The starting design is a 66-residue minibinder against the ribonuclease P protein component from Sphingomonadales. Every structure and binding outcome described here is computed, not measured.

Target: MTDDRHAAGLTPAAFPFAPISIARIKVRRDFLAANSGIRVPMPPFILLVKPTALGVPRAGFTVTKRIGNAVARNRAKRRLREVARLAMPGLAVPSADHIFIARPQEAELPFEELLAMTVKALEKAQKKVAAA

Starting design: QEEEISEAILRVLYNFIRLGLEFPPPEPDSTPEERRERRRVEREMRRLLRKYSKAELERMYRRLQQ

Here is the predicted structure of the unmutated complex.
């Protein structure tokens, strides 16, 4: 990116720091397997948590079929990805797959409330895993 | 006159501090509205970092867990 150093002085990041990344679930089989795991329903989404042998937490995002058109579905997934990136560090269940399934009510929540529900869902998942 | 702080923001902030994490940039395909929402959360976290020490934030976090 050295050839853009004189353009408006912008590194495009909203932070001056390097981002962290959460590993993503990309394989359909793994999305389906999470249905046998711990289930944490919340008003804007359902969180599924399936322990794995991978040694790292992963995140996946999908929507129920009833969430409107492609624009609405993509918005719901983006907003869930954002809150998960903020909440999962330190709160994710270790060595587990986390699937966030957006529900129609997701679109009705301000971002900070969606974040609060995500934090709460992860805490519930940790308690459920610990109780098992 | 104790200030009210979002429990969710405090938990996220404290985890970023204790794990030595930097806040991630917005998703590349974020809309202007989504970026504004994200920036509001970032701004609140920075406000807390300017107002409180790490030790104070940790104590506030622990009180919420009891």
């Amino acid at each position: 990116m050295t050839d853009d150093r004189h353009a408006a002085g912008l590194t495009p990041a909203a932070f001056p720091f390097a981002p962290i990344s959460i590993a993503r679930i990309k394989v359909r089989r793994d999305f389906l397997a999470a249905n046998s795991g711990i289930r944490v329903p919340m008003p804007p989404f359902i969180l599924l948590v399936k322990p794995t042998a991978l040694g790292v937490p992963r995140a996946g995002f999908t929507v129920t079929k009833r969430i409107g058109n492609a624009v609405a579905r993509n918005r719901a997934k983006r907003r869930l990805r954002e809150v998960a990136r903020l909440a999962m560090p330190g709160l994710a269940v270790p060595s587990a797959d986390h699937i966030f399934i957006a529900r129609p009510q997701e679109a009705e929540l301000p971002f900070e409330e969606l974040l609060a529900m995500t934090v709460k869902a992860l805490e519930k998942a940790q308690k459920k895993v610990a109780a098992a | 006159q104790e200030e009210e702080i979002s429990e969710a923001i405090l938990r996220v902030l404290y985890n970023f501090i204790r794990l030595g994490l930097e806040f991630p940039p917005p998703e590349p395909d974020s809309t202007p509205e989504e970026r504004r929402e994200r920036r509001r959360v970032e701004r609140e976290m920075r406000r807390l970092l300017r107002k409180y020490s790490k030790a104070e934030l940790e104590r506030m976090y622990r009180r919420l867990q009891q």

The binder's first helix lays A8, V12 and F16 across a nonpolar patch formed by target L86, P89, L115, A116 and V119. A loop then passes over target R85 into the second helix. Along this stretch, binder E27, D29, E34 and E37 pair with a cluster of target arginines: R78, R79, R81 and R85. Each mutant is built on and compared with the template, the best design so far, initially the starting design.

## Mutant 1: E27L/R38A

Does E27→L/R38→A give the binder better affinity than the template has?

No, predicted affinity is far poorer. In the loop, E27 forms salt bridges with target R81 and R85; leucine rests against both but cannot pair with their charges. In the second helix, alanine exchanges R38's bridge to target E82 for contact with target F111. Removing so much charge pairing probably explains the drop, though either substitution could dominate.

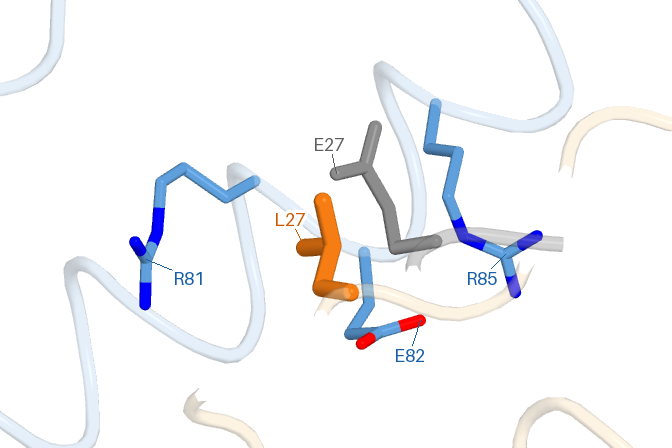
E27→L beside target R81, E82 and R85, with the old side chain gray, the new one orange and target residues blue. Throughout, dashed lines are the polar contacts of just the one model drawn; the discussion ignores those that don't recur across predictions.

## Mutant 2: R38S/R46A

Does R38→S/R46→A bring about stronger binding?

No, modelled binding weakens greatly. Serine hydrogen-bonds to target E82 and R85 and meets F111, but the salt bridge is gone. Farther along the second helix, R46 only grazes target F15, so alanine has little contact to lose. As in the previous mutant, suspicion falls on shortening binder residue 38.

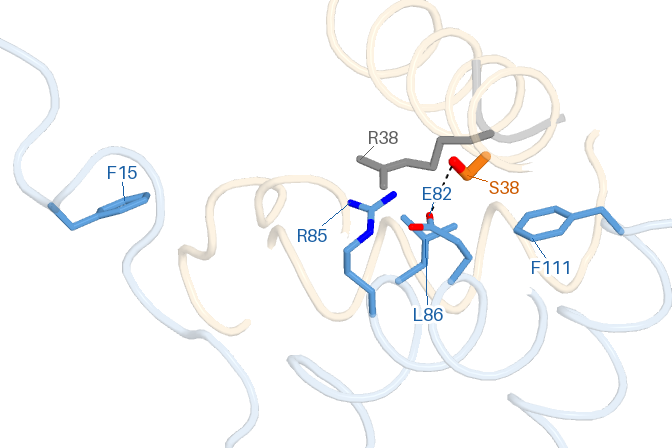
R38→S among target E82, R85, L86 and F111.

## Mutant 3: P24E

Would P24→E tighten or loosen the grip on the target?

Loosen it sharply, by prediction. The loop proline lies against target R85 and L86. Glutamate gains a salt bridge to R85 but leaves L86, and binder E27 loses its backbone hydrogen bond to target E82. Proline's rigid ring may hold the loop in a shape worth more than the added charge pair.

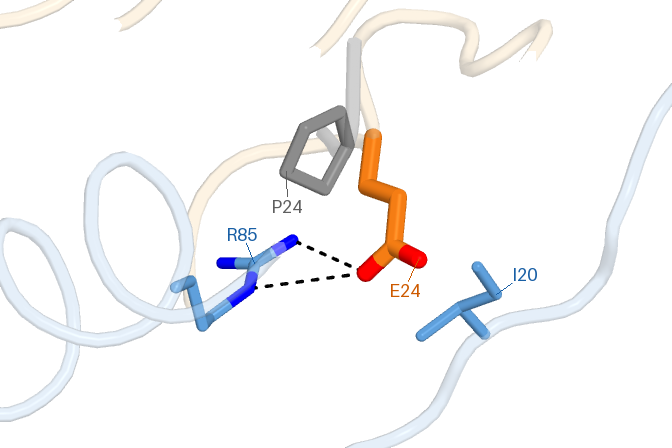
P24→E near target I20 and R85, with the old binder overlaid on the new pose.

## Mutant 4: L21V/E37R

Which way does affinity move with L21→V/E37→R?

Downward, in the model. Loop residue L21 spans target I20 and P89, whereas the shorter valine reaches only I20. In the second helix, arginine keeps E37's contact with target F111 but cannot pair with the equally positive R79. The binder shifts, and both losses plausibly contribute.

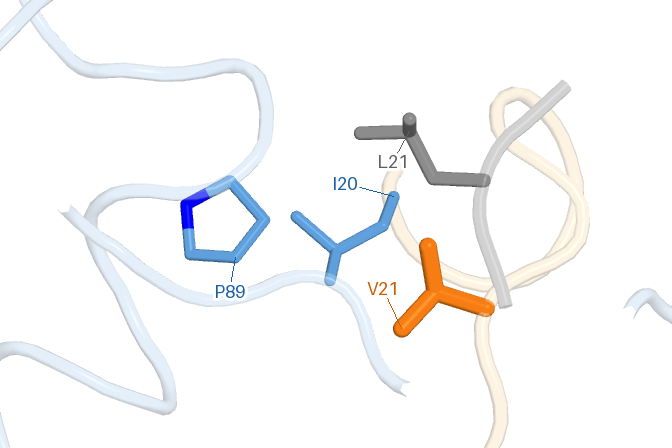
L21→V beside target I20 and P89.

## Mutant 5: N15Q/D29V

Does N15→Q/D29→V improve on the template's affinity?

No, computed affinity is much poorer. In the template, first-helix N15 rests on target G90, while loop residue D29 touches target R78 and pairs with R81. Valine cannot supply that charge, but the mutant cannot be placed reliably on the target, so no new contacts explain the result.

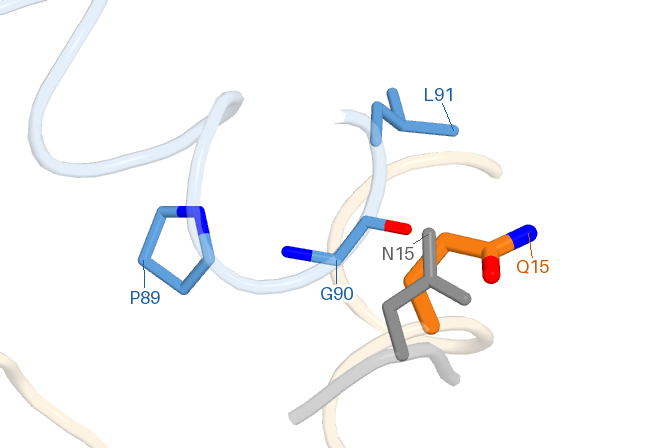
N15→Q with target P89, G90 and L91.

## Mutant 6: D29K/E37L

Does stronger binding follow from D29→K/E37→L?

No, binding is predicted to weaken. Lysine gives up D29's bridge to target R81 and merely brushes R78. Leucine stays on target F111 but forfeits the bridge to R79, and the binder moves. This arginine-rich surface seems to prefer acidic partners.

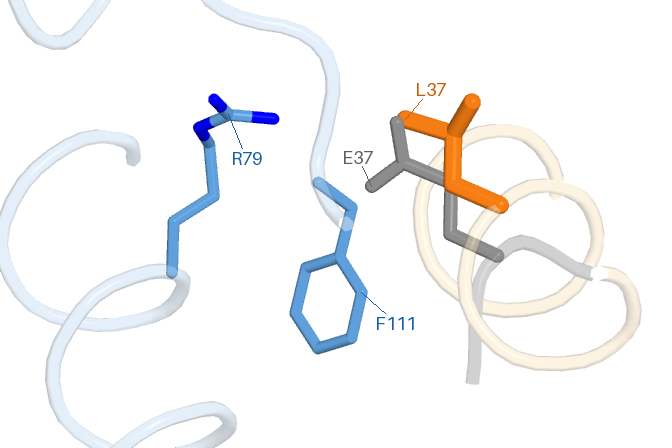
E37→L beside target R79 and F111.

## Mutant 7: N15S/P24V

Would N15→S/P24→V make the grip tighter or looser?

Much looser, the model says. Serine scarcely reaches target G90, where asparagine sits snugly. Valine leaves proline's place on target R85 and L86 for I20 as the binder repositions. The substitutions are not separated, but a second poor result without P24 suggests that even a nonpolar replacement cannot mimic its ring.

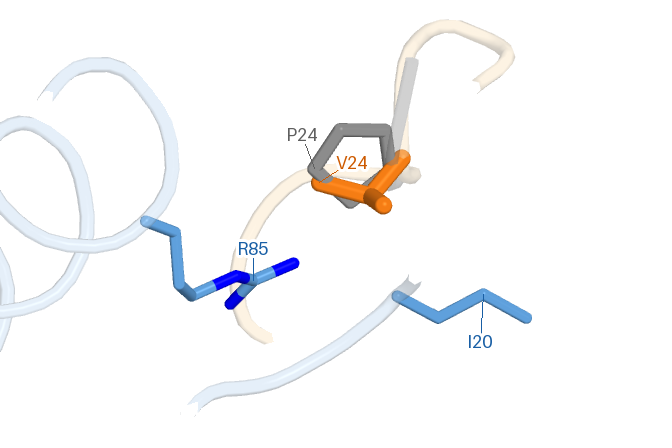
P24→V near target I20 and R85, with the old binder overlaid on the new pose.

## Mutant 8: S30D

In which direction does S30→D move affinity?

Downward, as computed. This loop serine only skims target R78 and E82. Aspartate forms a bridge to target R81 but also approaches the negative E82, and binder E27 loses its backbone hydrogen bond and packing there. Repulsion and a disturbed loop probably outweigh the gain.

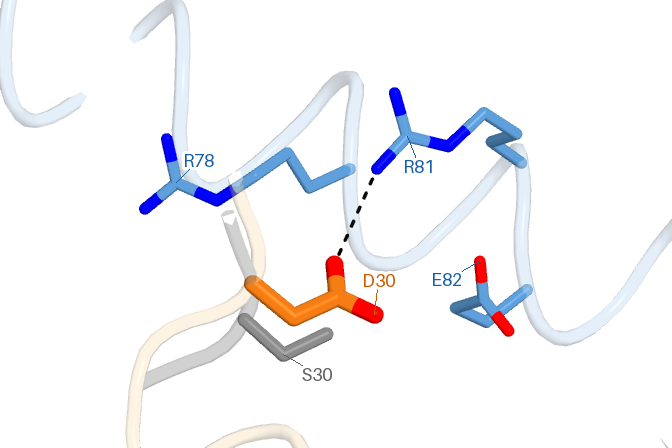
S30→D among target R78, R81 and E82.

## Mutant 9: P25Y/V41I

Does P25→Y/V41→I give better affinity than the template's?

No, predicted affinity is about equal. Loop residue 25 hydrogen-bonds to target R85 through its backbone, which tyrosine preserves. In the second helix, isoleucine extends valine's contact with target F111 to E112 and L115. The extra packing brings the pair no net benefit, and neither substitution is kept.

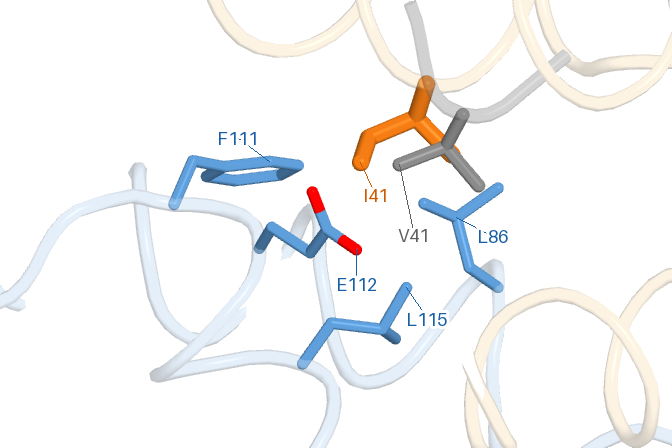
V41→I among target L86, F111, E112 and L115.

## Mutant 10: F16I/R38Y

Does F16→I/R38→Y strengthen binding?

No; modelled binding roughly matches the template's. Isoleucine touches target I20 in place of phenylalanine's partners, L86 and P89. Tyrosine loses R38's salt bridge but lies against target E82, L86 and F111. Set beside the alanine and serine mutants, this suggests that bulk at binder position 38 can stand in for charge.

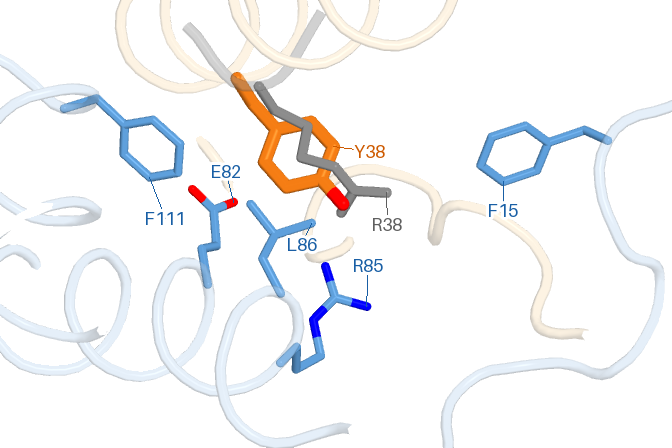
R38→Y among target E82, R85, L86 and F111.

## Mutant 11: F23L/V41Y

Would F23→L/V41→Y tighten or loosen the binder's hold?

Loosen it, according to the prediction. Loop residue 23 moves from target F15 to R85 and L86. Tyrosine retains target F111, adds L86 and hydrogen-bonds to E82, while the binder shifts and its E27 loses a backbone bond to that same glutamate. The large ring may be crowding the loop.

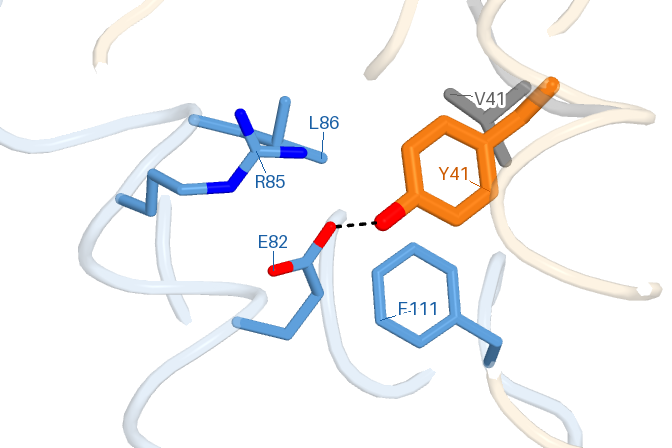
V41→Y near target E82, L86 and F111, with the old binder overlaid on the new pose.

## Mutant 12: E22D/F23P

Where does affinity go with E22→D/F23→P?

Nowhere much; the computed affinity stays put. These loop residues give up packing on target F17 and F15, respectively, for glancing contacts. Elsewhere, binder E33 gains a bridge to target R75. Either the original side chains contribute little or such gains compensate.

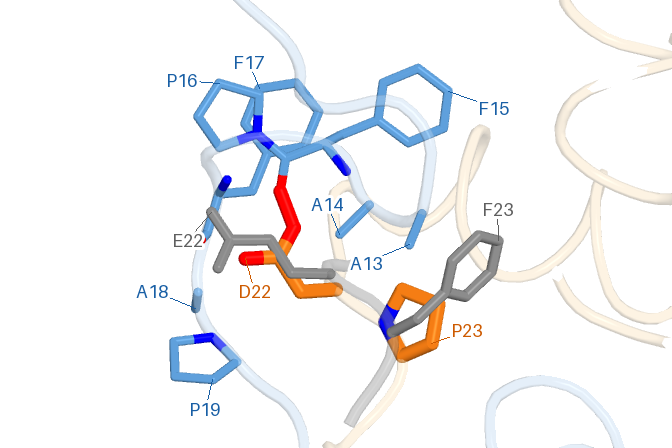
E22→D/F23→P along target A13 to P19, with the old binder overlaid on the new pose.

## Mutant 13: I9Y/N15Y

Is affinity better with I9→Y/N15→Y?

No, it is predicted to be about equal. In the first helix, residue 9 goes from grazing target E112 to resting on L115, and residue 15 adds target L91 to G90. However, binder V12 loses target L86 and L115, and binder F16 loses P89, so the changes may cancel. The starting design remains the template.

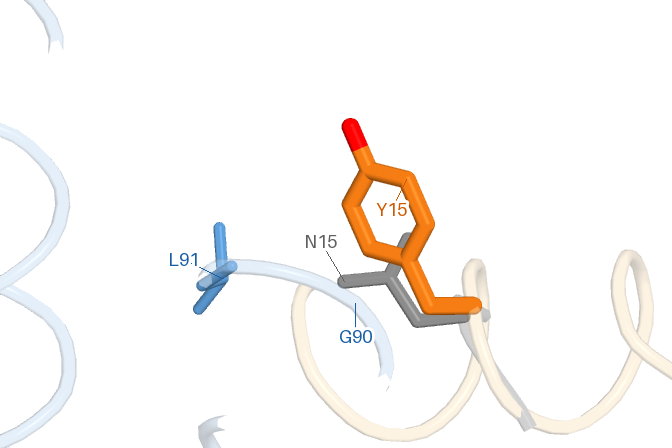
N15→Y beside target G90 and L91, with the old binder overlaid on the new pose.

## Mutant 14: R11K

Does R11→K bring about stronger binding than the template's?

Yes, stronger binding is predicted. In the first helix, lysine keeps arginine's salt bridge and packing with target E123 while dropping its contact with V119. The slimmer side chain may fit more comfortably, but the contacts do not explain the gain. This mutant becomes the template.

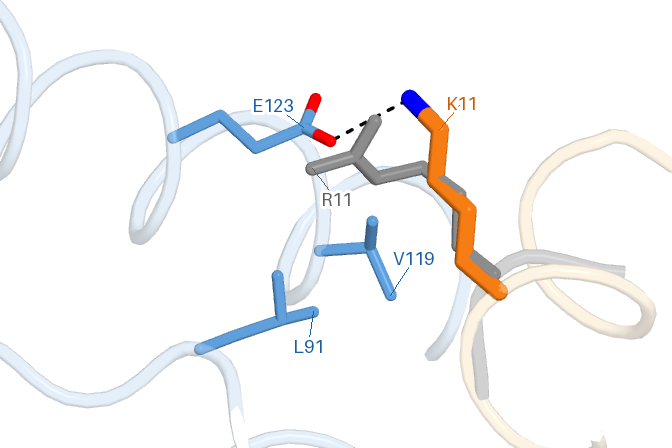
R11→K beside target L91, V119 and E123.

## Mutant 15: V41S

Would V41→S tighten or loosen the grip?

Loosen it greatly, in the model. Serine still touches target F111 and adds a hydrogen bond to E82, but the binder shifts, pulling its F16 off target L86 and its L19 off target P89. Together with the isoleucine and tyrosine mutants, this points to a need for a medium-sized nonpolar side chain here.

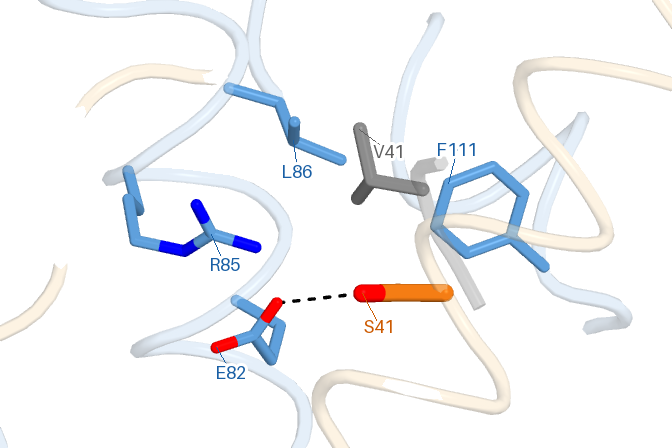
V41→S near target E82, L86 and F111, with the old binder overlaid on the new pose.

## Mutant 16: V12Y/R18H

Which direction does affinity take with V12→Y/R18→H?

Steeply downward, by prediction. V12 nestles against target L86 and L115, whereas tyrosine meets V119 instead, and binder N15 and F16 lose contacts as the pose changes. Histidine sacrifices only R18's faint touch on target G90. Tyrosine is probably too large to let the first helix sit as before.

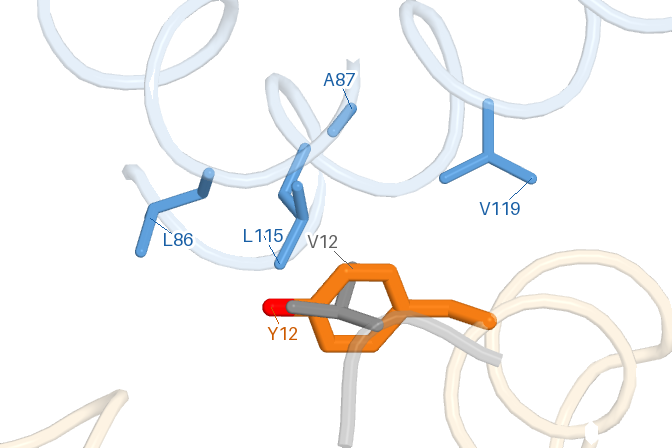
V12→Y among target L86, A87, L115 and V119.

## Mutant 17: E27Q/E44R

Does E27→Q/E44→R give better affinity than the template has?

Yes, predicted affinity is better, and both substitutions are kept. E27 bridges to target R81 and R85 but sits close to the negative E82. Glutamine lies against all three and hydrogen-bonds to target R81, E82 and the backbone of R78. It plausibly relieves repulsion while offering polar bonds that leucine cannot. In the second helix, residue 44 goes from no lasting contact to brushing target E112, so it may share the credit.

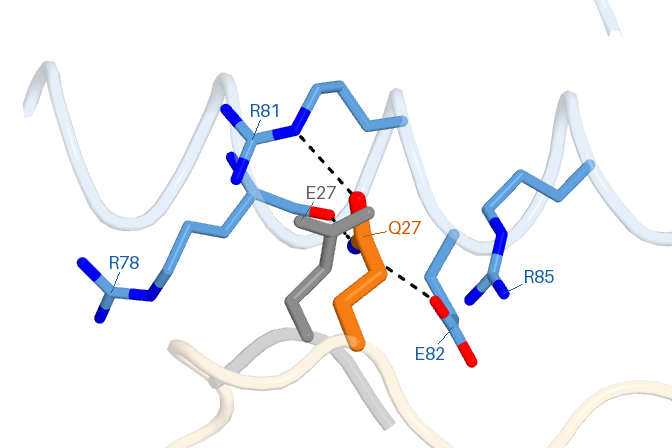
E27→Q among target R78, R81, E82 and R85.

## What the target wants

The best design overall carries R11→K/E27→Q/E44→R and is predicted to bind far better than the starting design.

Its sequence: QEEEISEAILKVLYNFIRLGLEFPPPQPDSTPEERRERRRVERRMRRLLRKYSKAELERMYRRLQQ

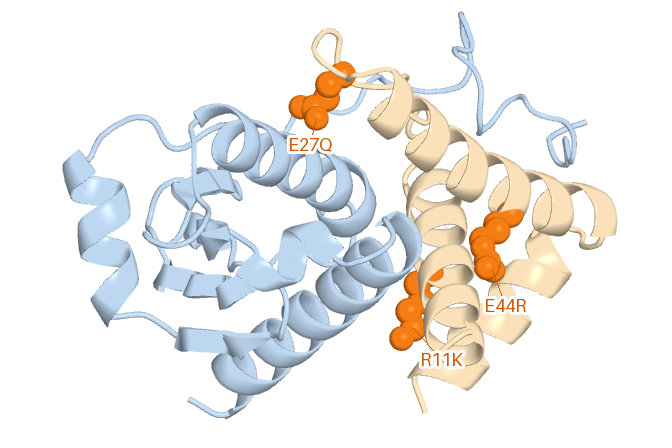
The whole final complex, with the target pale blue, the binder pale orange and the side chains that differ from the start as orange spheres.

On the binder's first helix, the predictions favor a compact nonpolar residue at 12 against target L86 and L115, and lysine at 11 facing target E123. In the loop, they favor proline at 24 and a neutral hydrogen-bonding side chain at 27, where the target mixes positive and negative charges. Acids at binder 29 and 37 appear to suit target R81 and R79. Beside target E82 and F111, the second helix does best with a large residue at 38 and valine or isoleucine at 41. Among these positions, only 11, 24 and 41 are tested singly, so the other preferences are less certain.

The predictions argue against replacing binder P24, shrinking residue 38, putting tyrosine at 12 or 41 or serine at 41, and adding an acid at 30 near target E82. A new salt bridge or hydrogen bond is unlikely to help if it displaces the packing around it.